User: What surface of the target does this nanobody cover? The target is the tyrosine-protein phosphatase domain of human serine/threonine/tyrosine-interacting protein.

Target: EMQEILPGLFLGPYSSAMKSKLPVLQKHGITHIICIRQNIEANFIKPNFQQLFRYLVLDIADNPVENIIRFFPMTKEFIDGSLQMGGKVLVHGNAGISRSAAFVIAYIMETFGMKYRDAFAYVQERRFCINPNAGFVHQLQEYEAIYLA

Starting nanobody: QLQLVESGGGLVQAGGSMRLSCAASGSIDDFFAGWHRQAPGKQRELVAAILGSVTSYDDSVKGRFTISRDNTKNTVYLQMNSLKVEDTAVYYCARLALEGGRLRKYWGQGTQVTVSS

Co-folded model of the target and the binder:
């Protein structure tokens, strides 16, 4: 199940973006989807609604050595653009625990000037299962210096 | 048109206290409020923020400053205690709300805080 983290920004698992969930996505007014998967997962994690929704598909492993910071400007721009036009964004990976959580946390950190600890607490209150891997946590903490400068 | 009005600034001695207010001129359905400051020759920096029930503070003010809000008055506050000369700056309130389904960011005009030694 997906949760609304900010007005118009949702975080959830791939199961919320499966073909059978189109009525649920439309009920919530989703217009944009960030799909975070490895290329080796492409056979079962699919951008099912490219004709209906704007997609951003990222090739990212749930691996502590994966560099995620390089994508934060792109996902920030994608989410901002949607929300400013009145759209709504779902960010998903596989289980909605690590990869997609990291990107939503990063968005909140930069958008609201929050440090990782506070942004994590805010997101966890709304989706309690989030648990970015240790490498992602380290990178999110490093990202503080980049957007705060 | 919606406006944010900061008040409560002025001159205060080091070690003193001051409370800033950020009142909205009309109804605002905001979910984020923050206090920023800009010292002469420096970039504007966020010092305190409130998002939902979560508060966040810059390390330089943690333990001394407290952000709060009163939704019945459409007002956000910054309580500043144990003030230091380094806190001297123009303080700006920012609030982020949905208006007609669109994300809007509002800024106040700023209020000067001067801390004398």
């Amino acid at each position: 199940e997906m949760q609304e983290i900010l007005p118009g920004l949702f975080l959830g698992p791939y199961s919320s973006a499966m073909k059978s969930k189109l009525p649920v996505l439309q009920k919530h007014g989703i217009t944009h989807i960030i799909c975070i998967r490895q290329n080796i997962e492409a056979n079962f994690i699919k951008p099912n609604f490219q004709q209906l929704f704007r997609y951003l598909v990222l090739d990212i492993a749930d691996n502590p050595v994966e560099n995620i910071i390089r994508f934060f400007p792109m996902t920030k721009e994608f989410i901002d653009g949607s929300l400013q036009m009145g759209g709504k964004v779902l960010v998903h990976g596989n289980a909605g625990i690590s990869r997609s959580a990291a990107f939503v946390i990063a968005y909140i950190m930069e958008t609201f000037g929050m440090k990782y600890r506070d942004a994590f607490a805010y997101v966890q209150e709304r989706r309690f299962c989030i648990n970015p891997n240790a490498g992602f946590v380290h990178q999110l903490q490093e990202y503080e210096a980049i957007y705060l400068a | 048109q919606l406006q944010l009005v900061e008040s409560g600034g002025g001159l205060v001695q080091a070690g003193g206290s001051m409370r800033l207010s950020c009142a909205a001129s009309g109804s605002i359905d905001d979910f984020f409020a923050g206090w920023h400051r800009q010292a002469p020759g420096k970039q504007r920096e966020l010092v305190a923020a409130i998002l939902g029930s979560v508060t966040s503070y810059d390390d330089s003010v943690k333990g001394r400053f407290t952000i709060s809000r009163d939704n019945t008055k459409n007002t956000v506050y910054l309580q500043m205690n144990s003030l230091k000369v380094e806190d001297t700056a123009v303080y700006y309130c920012a609030r982020l709300a949905l208006e007609g389904g669109r994300l809007r960011k509002y800024w106040g005009q700023g209020t000067q805080v001067t801390v004398s030694s």

Expert: It covers a largely helical surface and its neighbouring loops, where the target's hydrophobic L6, P7, F112, M114 and Y122 lie beside charged K115, D118 and E125. All three CDRs and some framework residues touch it. Numbering runs sequentially along each chain, without an antibody scheme. The structures and the effect of every swap are computed, not measured.

User: With D29→T and S53→G, is the nanobody predicted to bind less or more avidly?

Expert: Slightly more avidly, as modelled. Position 29 in CDR1 makes no lasting contact either way, while glycine in CDR2 gives up a hydrogen bond to target E125. Elsewhere, binder V54 gains packing against target M114, and binder R102 bonds to the backbone of target Q84. Neither swap can be credited alone, and this candidate becomes the working design.

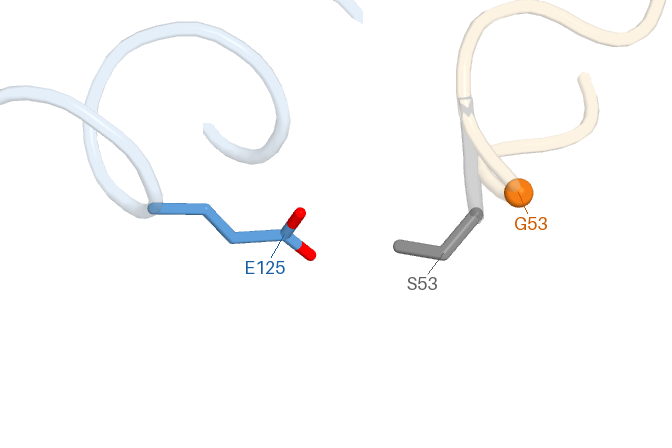
S53→G beside target E125, with the old side chain in gray, the new in orange and the target in blue. Here and below, any dashes link polar atoms that lie close in one sampled model; the discussion ignores those that don't recur across predictions.

User: What is the expected binding consequence of F32→I, L51→Y and S56→Y?

Expert: Greatly reduced predicted binding, so all are dropped. Binder F32 rests on target F112, binder L51 nestles among the target's L6, F112, M114 and Y122, and binder S56 hydrogen-bonds to target D118. The candidate cannot be placed reliably, so its new contacts are unknown.

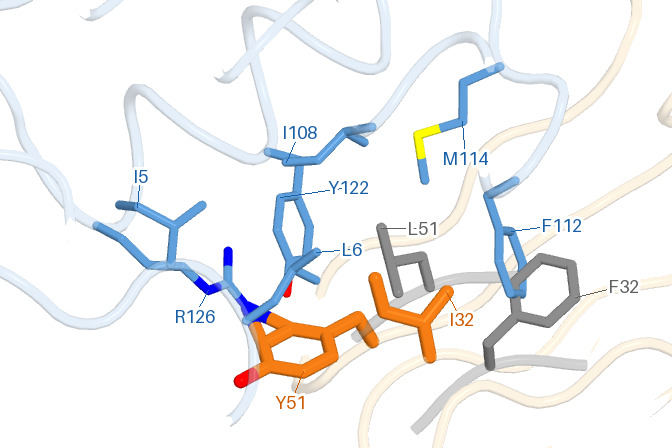
L51→Y and F32→I among target residues including L6, F112, M114 and Y122.

User: Could F31→M cost the binder some grip?

Expert: Yes, the predicted grip loosens, and F31 stays. Either side chain at this CDR1 position touches the target's L6, P7 and F112. A flat, rigid ring probably fits them better than flexible methionine does.

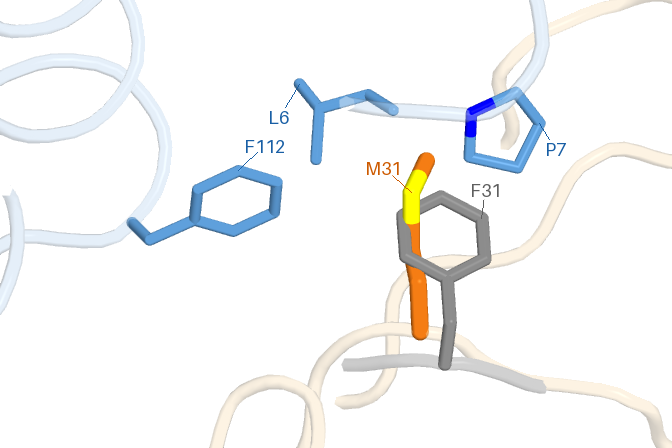
F31→M against target L6, P7 and F112.

User: Is L51→Y alone expected to bind less or more avidly than the working design?

Expert: Far less avidly, by prediction, so L51 stays. Leucine reaches from CDR2 into the hydrophobic cluster around target F112 and Y122, whereas tyrosine yields no dependable binding arrangement. Its larger ring and polar hydroxyl may not fit, which could also account for the earlier triple swap's result.

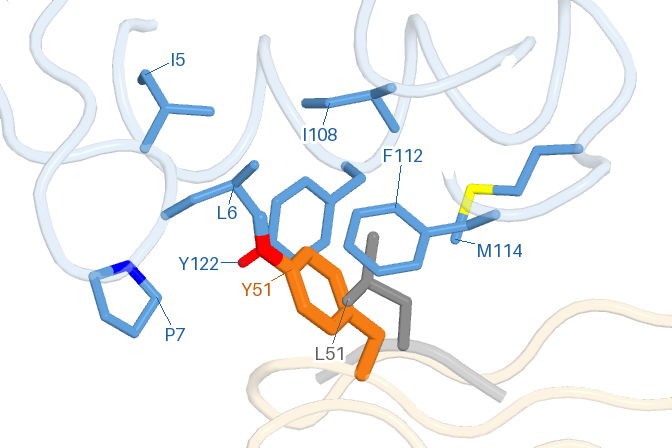
L51→Y with target residues including L6, I108, F112, M114 and Y122.

User: How would you summarise G101→S?

Expert: Essentially unaltered binding is predicted, and the swap is not kept. Serine in CDR3 settles against target G86, which glycine only grazes, but binder L98 loses its contact with target P7. The gain and loss may cancel.

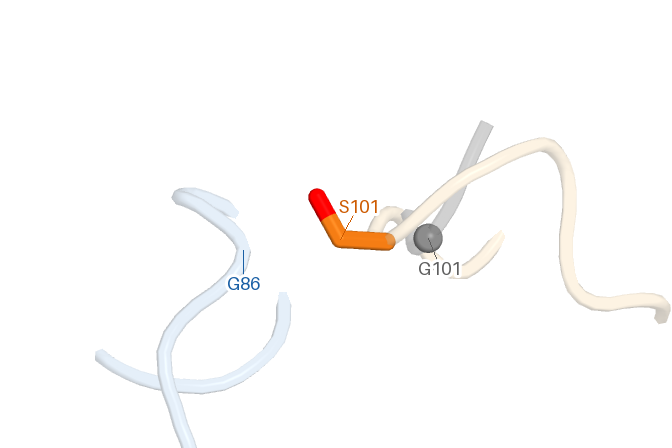
G101→S next to target G86.

User: Might I28→V with T29→D weaken the hold?

Expert: Yes, the modelled hold weakens, so neither is adopted. These CDR1 positions have no stable target contact before or after. Binder R102 loses its bond to target Q84, while binder L103 gains a backbone bond with target L83. That exchange does not clearly explain the result, and loop shape may matter.

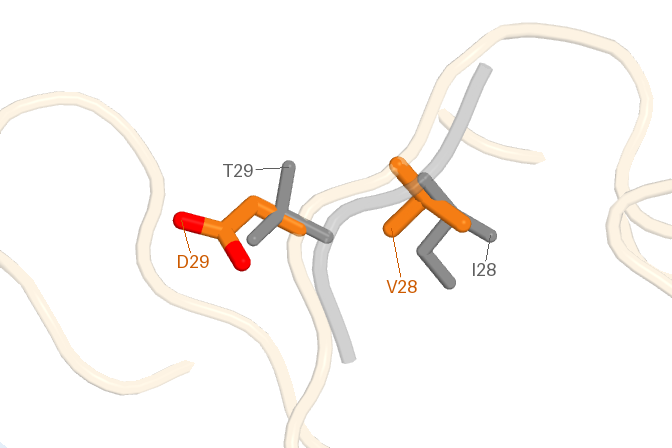
I28→V and T29→D, with no target residue near enough to draw.

User: Does A49→Y make predicted binding less or more avid?

Expert: Much less avid in the prediction, so A49 remains. This CDR2 alanine just brushes target F112, and with tyrosine no trustworthy complex emerges. There is probably too little room for a ring.

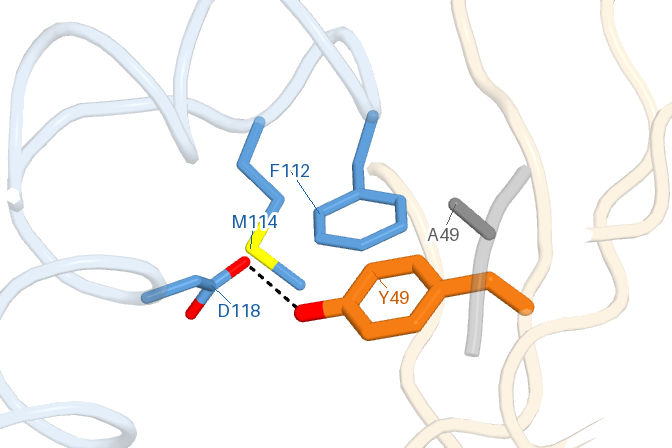
A49→Y near target F112, M114 and D118.

User: What do F31→Y and S56→V together mean for binding?

Expert: Sharply reduced binding is expected, and both are discarded. The candidate has no reliable placement. Tyrosine would bring a hydroxyl toward the target's nonpolar L6, P7 and F112, and valine cannot reproduce serine's hydrogen bond to target D118. Either or both could be responsible.

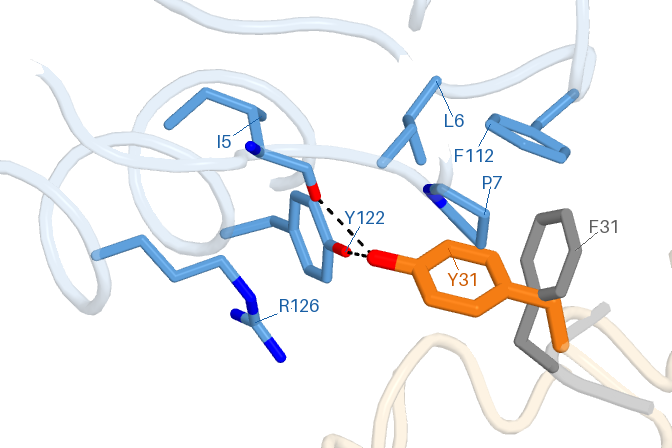
F31→Y with target residues including L6, P7 and F112.

User: Could L98→V give up some grip?

Expert: Yes, the computed grip slackens, so the working design is unchanged. Both residues touch target P7 from CDR3, though shorter valine may cover it less well in this setting. Binder K62 also comes close to target K115, a potentially repulsive pairing.

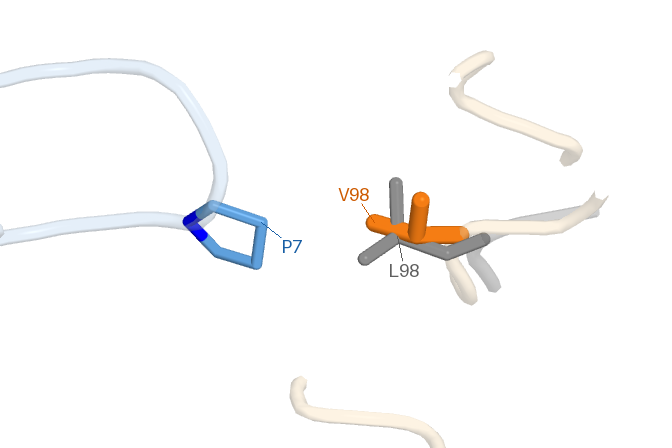
L98→V beside target P7.

User: Should we expect less or more avid binding from T55→N?

Expert: Far less avid binding is predicted, so T55 stays. Either residue only skims target D118, but the neighbouring contacts change. Binder V54 comes away from target M114 and D118, and binder S56 from M114. New contacts with target R126 and Q84 apparently cannot compensate. Branched threonine may hold this stretch of CDR2 in shape.

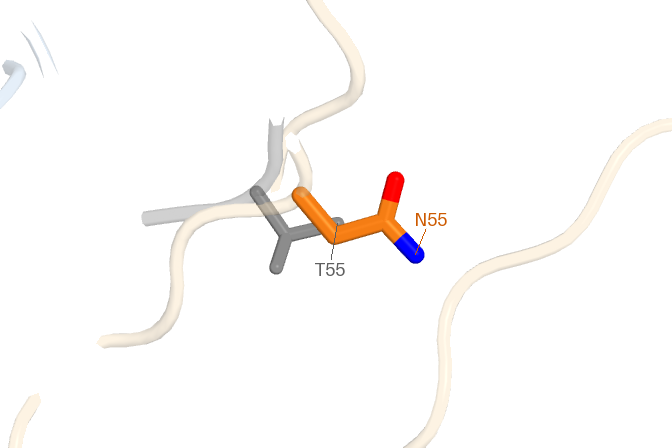
T55→N, with no target residue within drawing range.

User: What is the combined consequence of S56→V, L96→I and G101→S?

Expert: Reduced binding, as computed, so none carries forward. Binder V56 still touches target D118 but loses the hydrogen bond, along with packing on target M114. Binder L46 and V54 also lose contacts. Isoleucine keeps leucine's contact with target F112, and binder S101 bonds to the backbone of target G86. New polar contacts appear elsewhere, but the CDR2 losses may outweigh them.

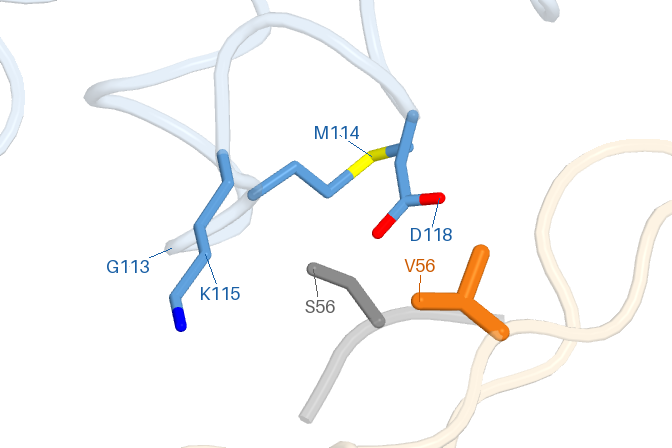
S56→V with target G113, M114, K115 and D118.

User: Might A33→G loosen the binder's hold?

Expert: No, the predicted hold tightens, and this candidate becomes the working design. Neither residue at this CDR1 position steadily touches the target, but binder L51 now reaches target I108. Removing the methyl group may let nearby side chains settle closer.

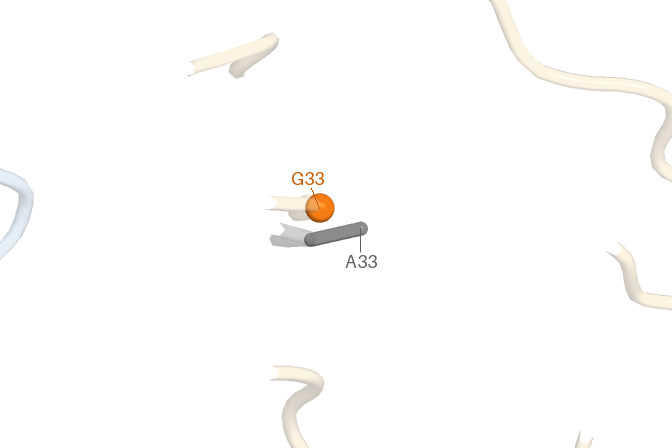
A33→G, with no target residue close enough to show.

User: With L96→M, L98→V and G100→D, is modelled binding less or more avid?

Expert: More avid, by prediction, and all three CDR3 swaps join the working design. Methionine keeps the contact with target F112 and extends to T111. Binder V98 touches target P7, which L98 no longer steadily reaches, while position 100 stays out of contact. Binder L103 gains a backbone bond with target L83, and binder L51 leaves target I108. Methionine's reach may help, but this candidate does not isolate it.

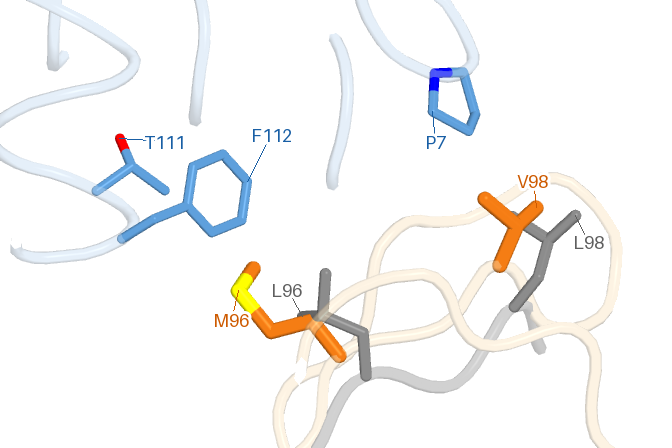
L96→M and L98→V with target P7, T111 and F112.

User: How would you sum up L51→M?

Expert: Greatly reduced binding is predicted, so leucine stays. Methionine meets the same target residues, L6, F112, M114 and Y122, yet binder V54 trades target M114 for A121, and binder S56 loses a bond to the backbone of target K115. Leucine's branched shape may seat CDR2 more precisely.

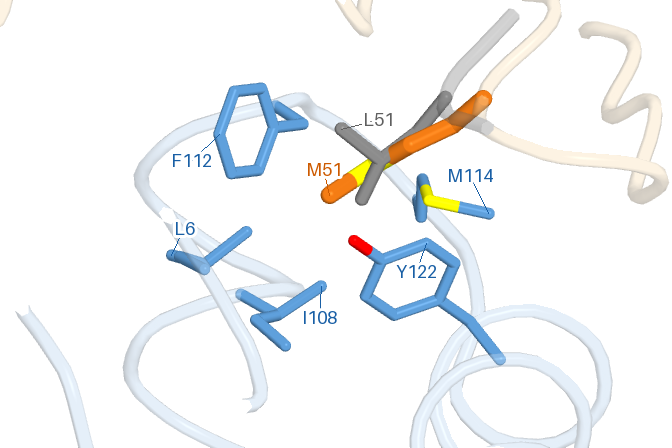
L51→M among target L6, I108, F112, M114 and Y122.

User: Could V98→L, D100→G and R104→K cost any grip?

Expert: No, the expected grip stays about as before, and the working design stands. Leucine touches target P7 as valine does, and binder positions 100 and 104 make no persistent contact either way. Since M96 remains while its companion swaps are reversed, it is the likeliest source of their joint gain.

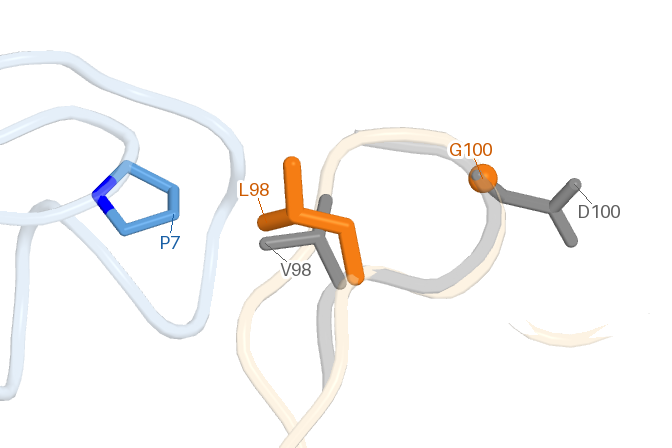
V98→L and D100→G with target P7.

User: Which design comes out best overall?

Expert: The one carrying D29→T, A33→G, S53→G, L96→M, L98→V and G100→D. It is predicted to bind far better than the starting nanobody, with a confidently modelled interface.

Final nanobody: QLQLVESGGGLVQAGGSMRLSCAASGSITDFFGGWHRQAPGKQRELVAAILGGVTSYDDSVKGRFTISRDNTKNTVYLQMNSLKVEDTAVYYCARMAVEDGRLRKYWGQGTQVTVSS

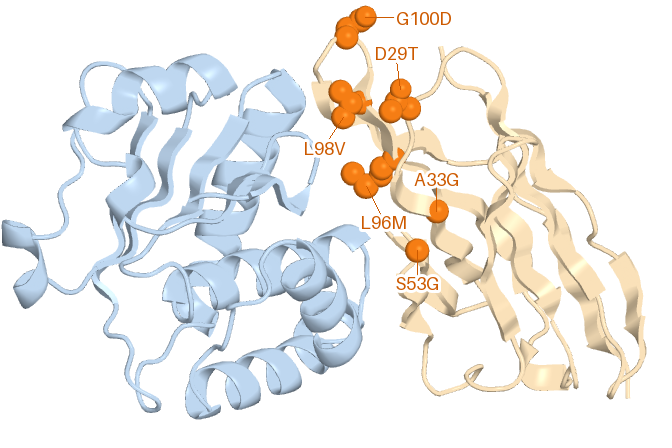
The whole final complex, with the target pale blue, the binder pale orange and side chains that differ from the start as orange spheres.

User: What does this target want from a binder?

Expert: The predictions favor closely fitted hydrophobic side chains around target F112. On the binder, that means leucine at 51, phenylalanine at 31 and probably methionine at 96, with F32 alongside, though it is never varied alone. Target P7 accepts leucine or valine from position 98 once G33 and M96 are present, while leucine is preferred in the earlier setting.

At the charged edge, they favor a small hydrogen-bonding serine at binder position 56 facing target D118, supported by binder V54 and T55. Binder D59 keeps a salt bridge to target K115, and binder L103 lies along target L83. Small residues suit binder positions 33 and 49.

They argue against tyrosine at binder position 49 or 51, methionine at 31 or 51 and asparagine at 55. Valine at 56 and tyrosine at 31 also look unfavorable, though both appear only alongside other swaps.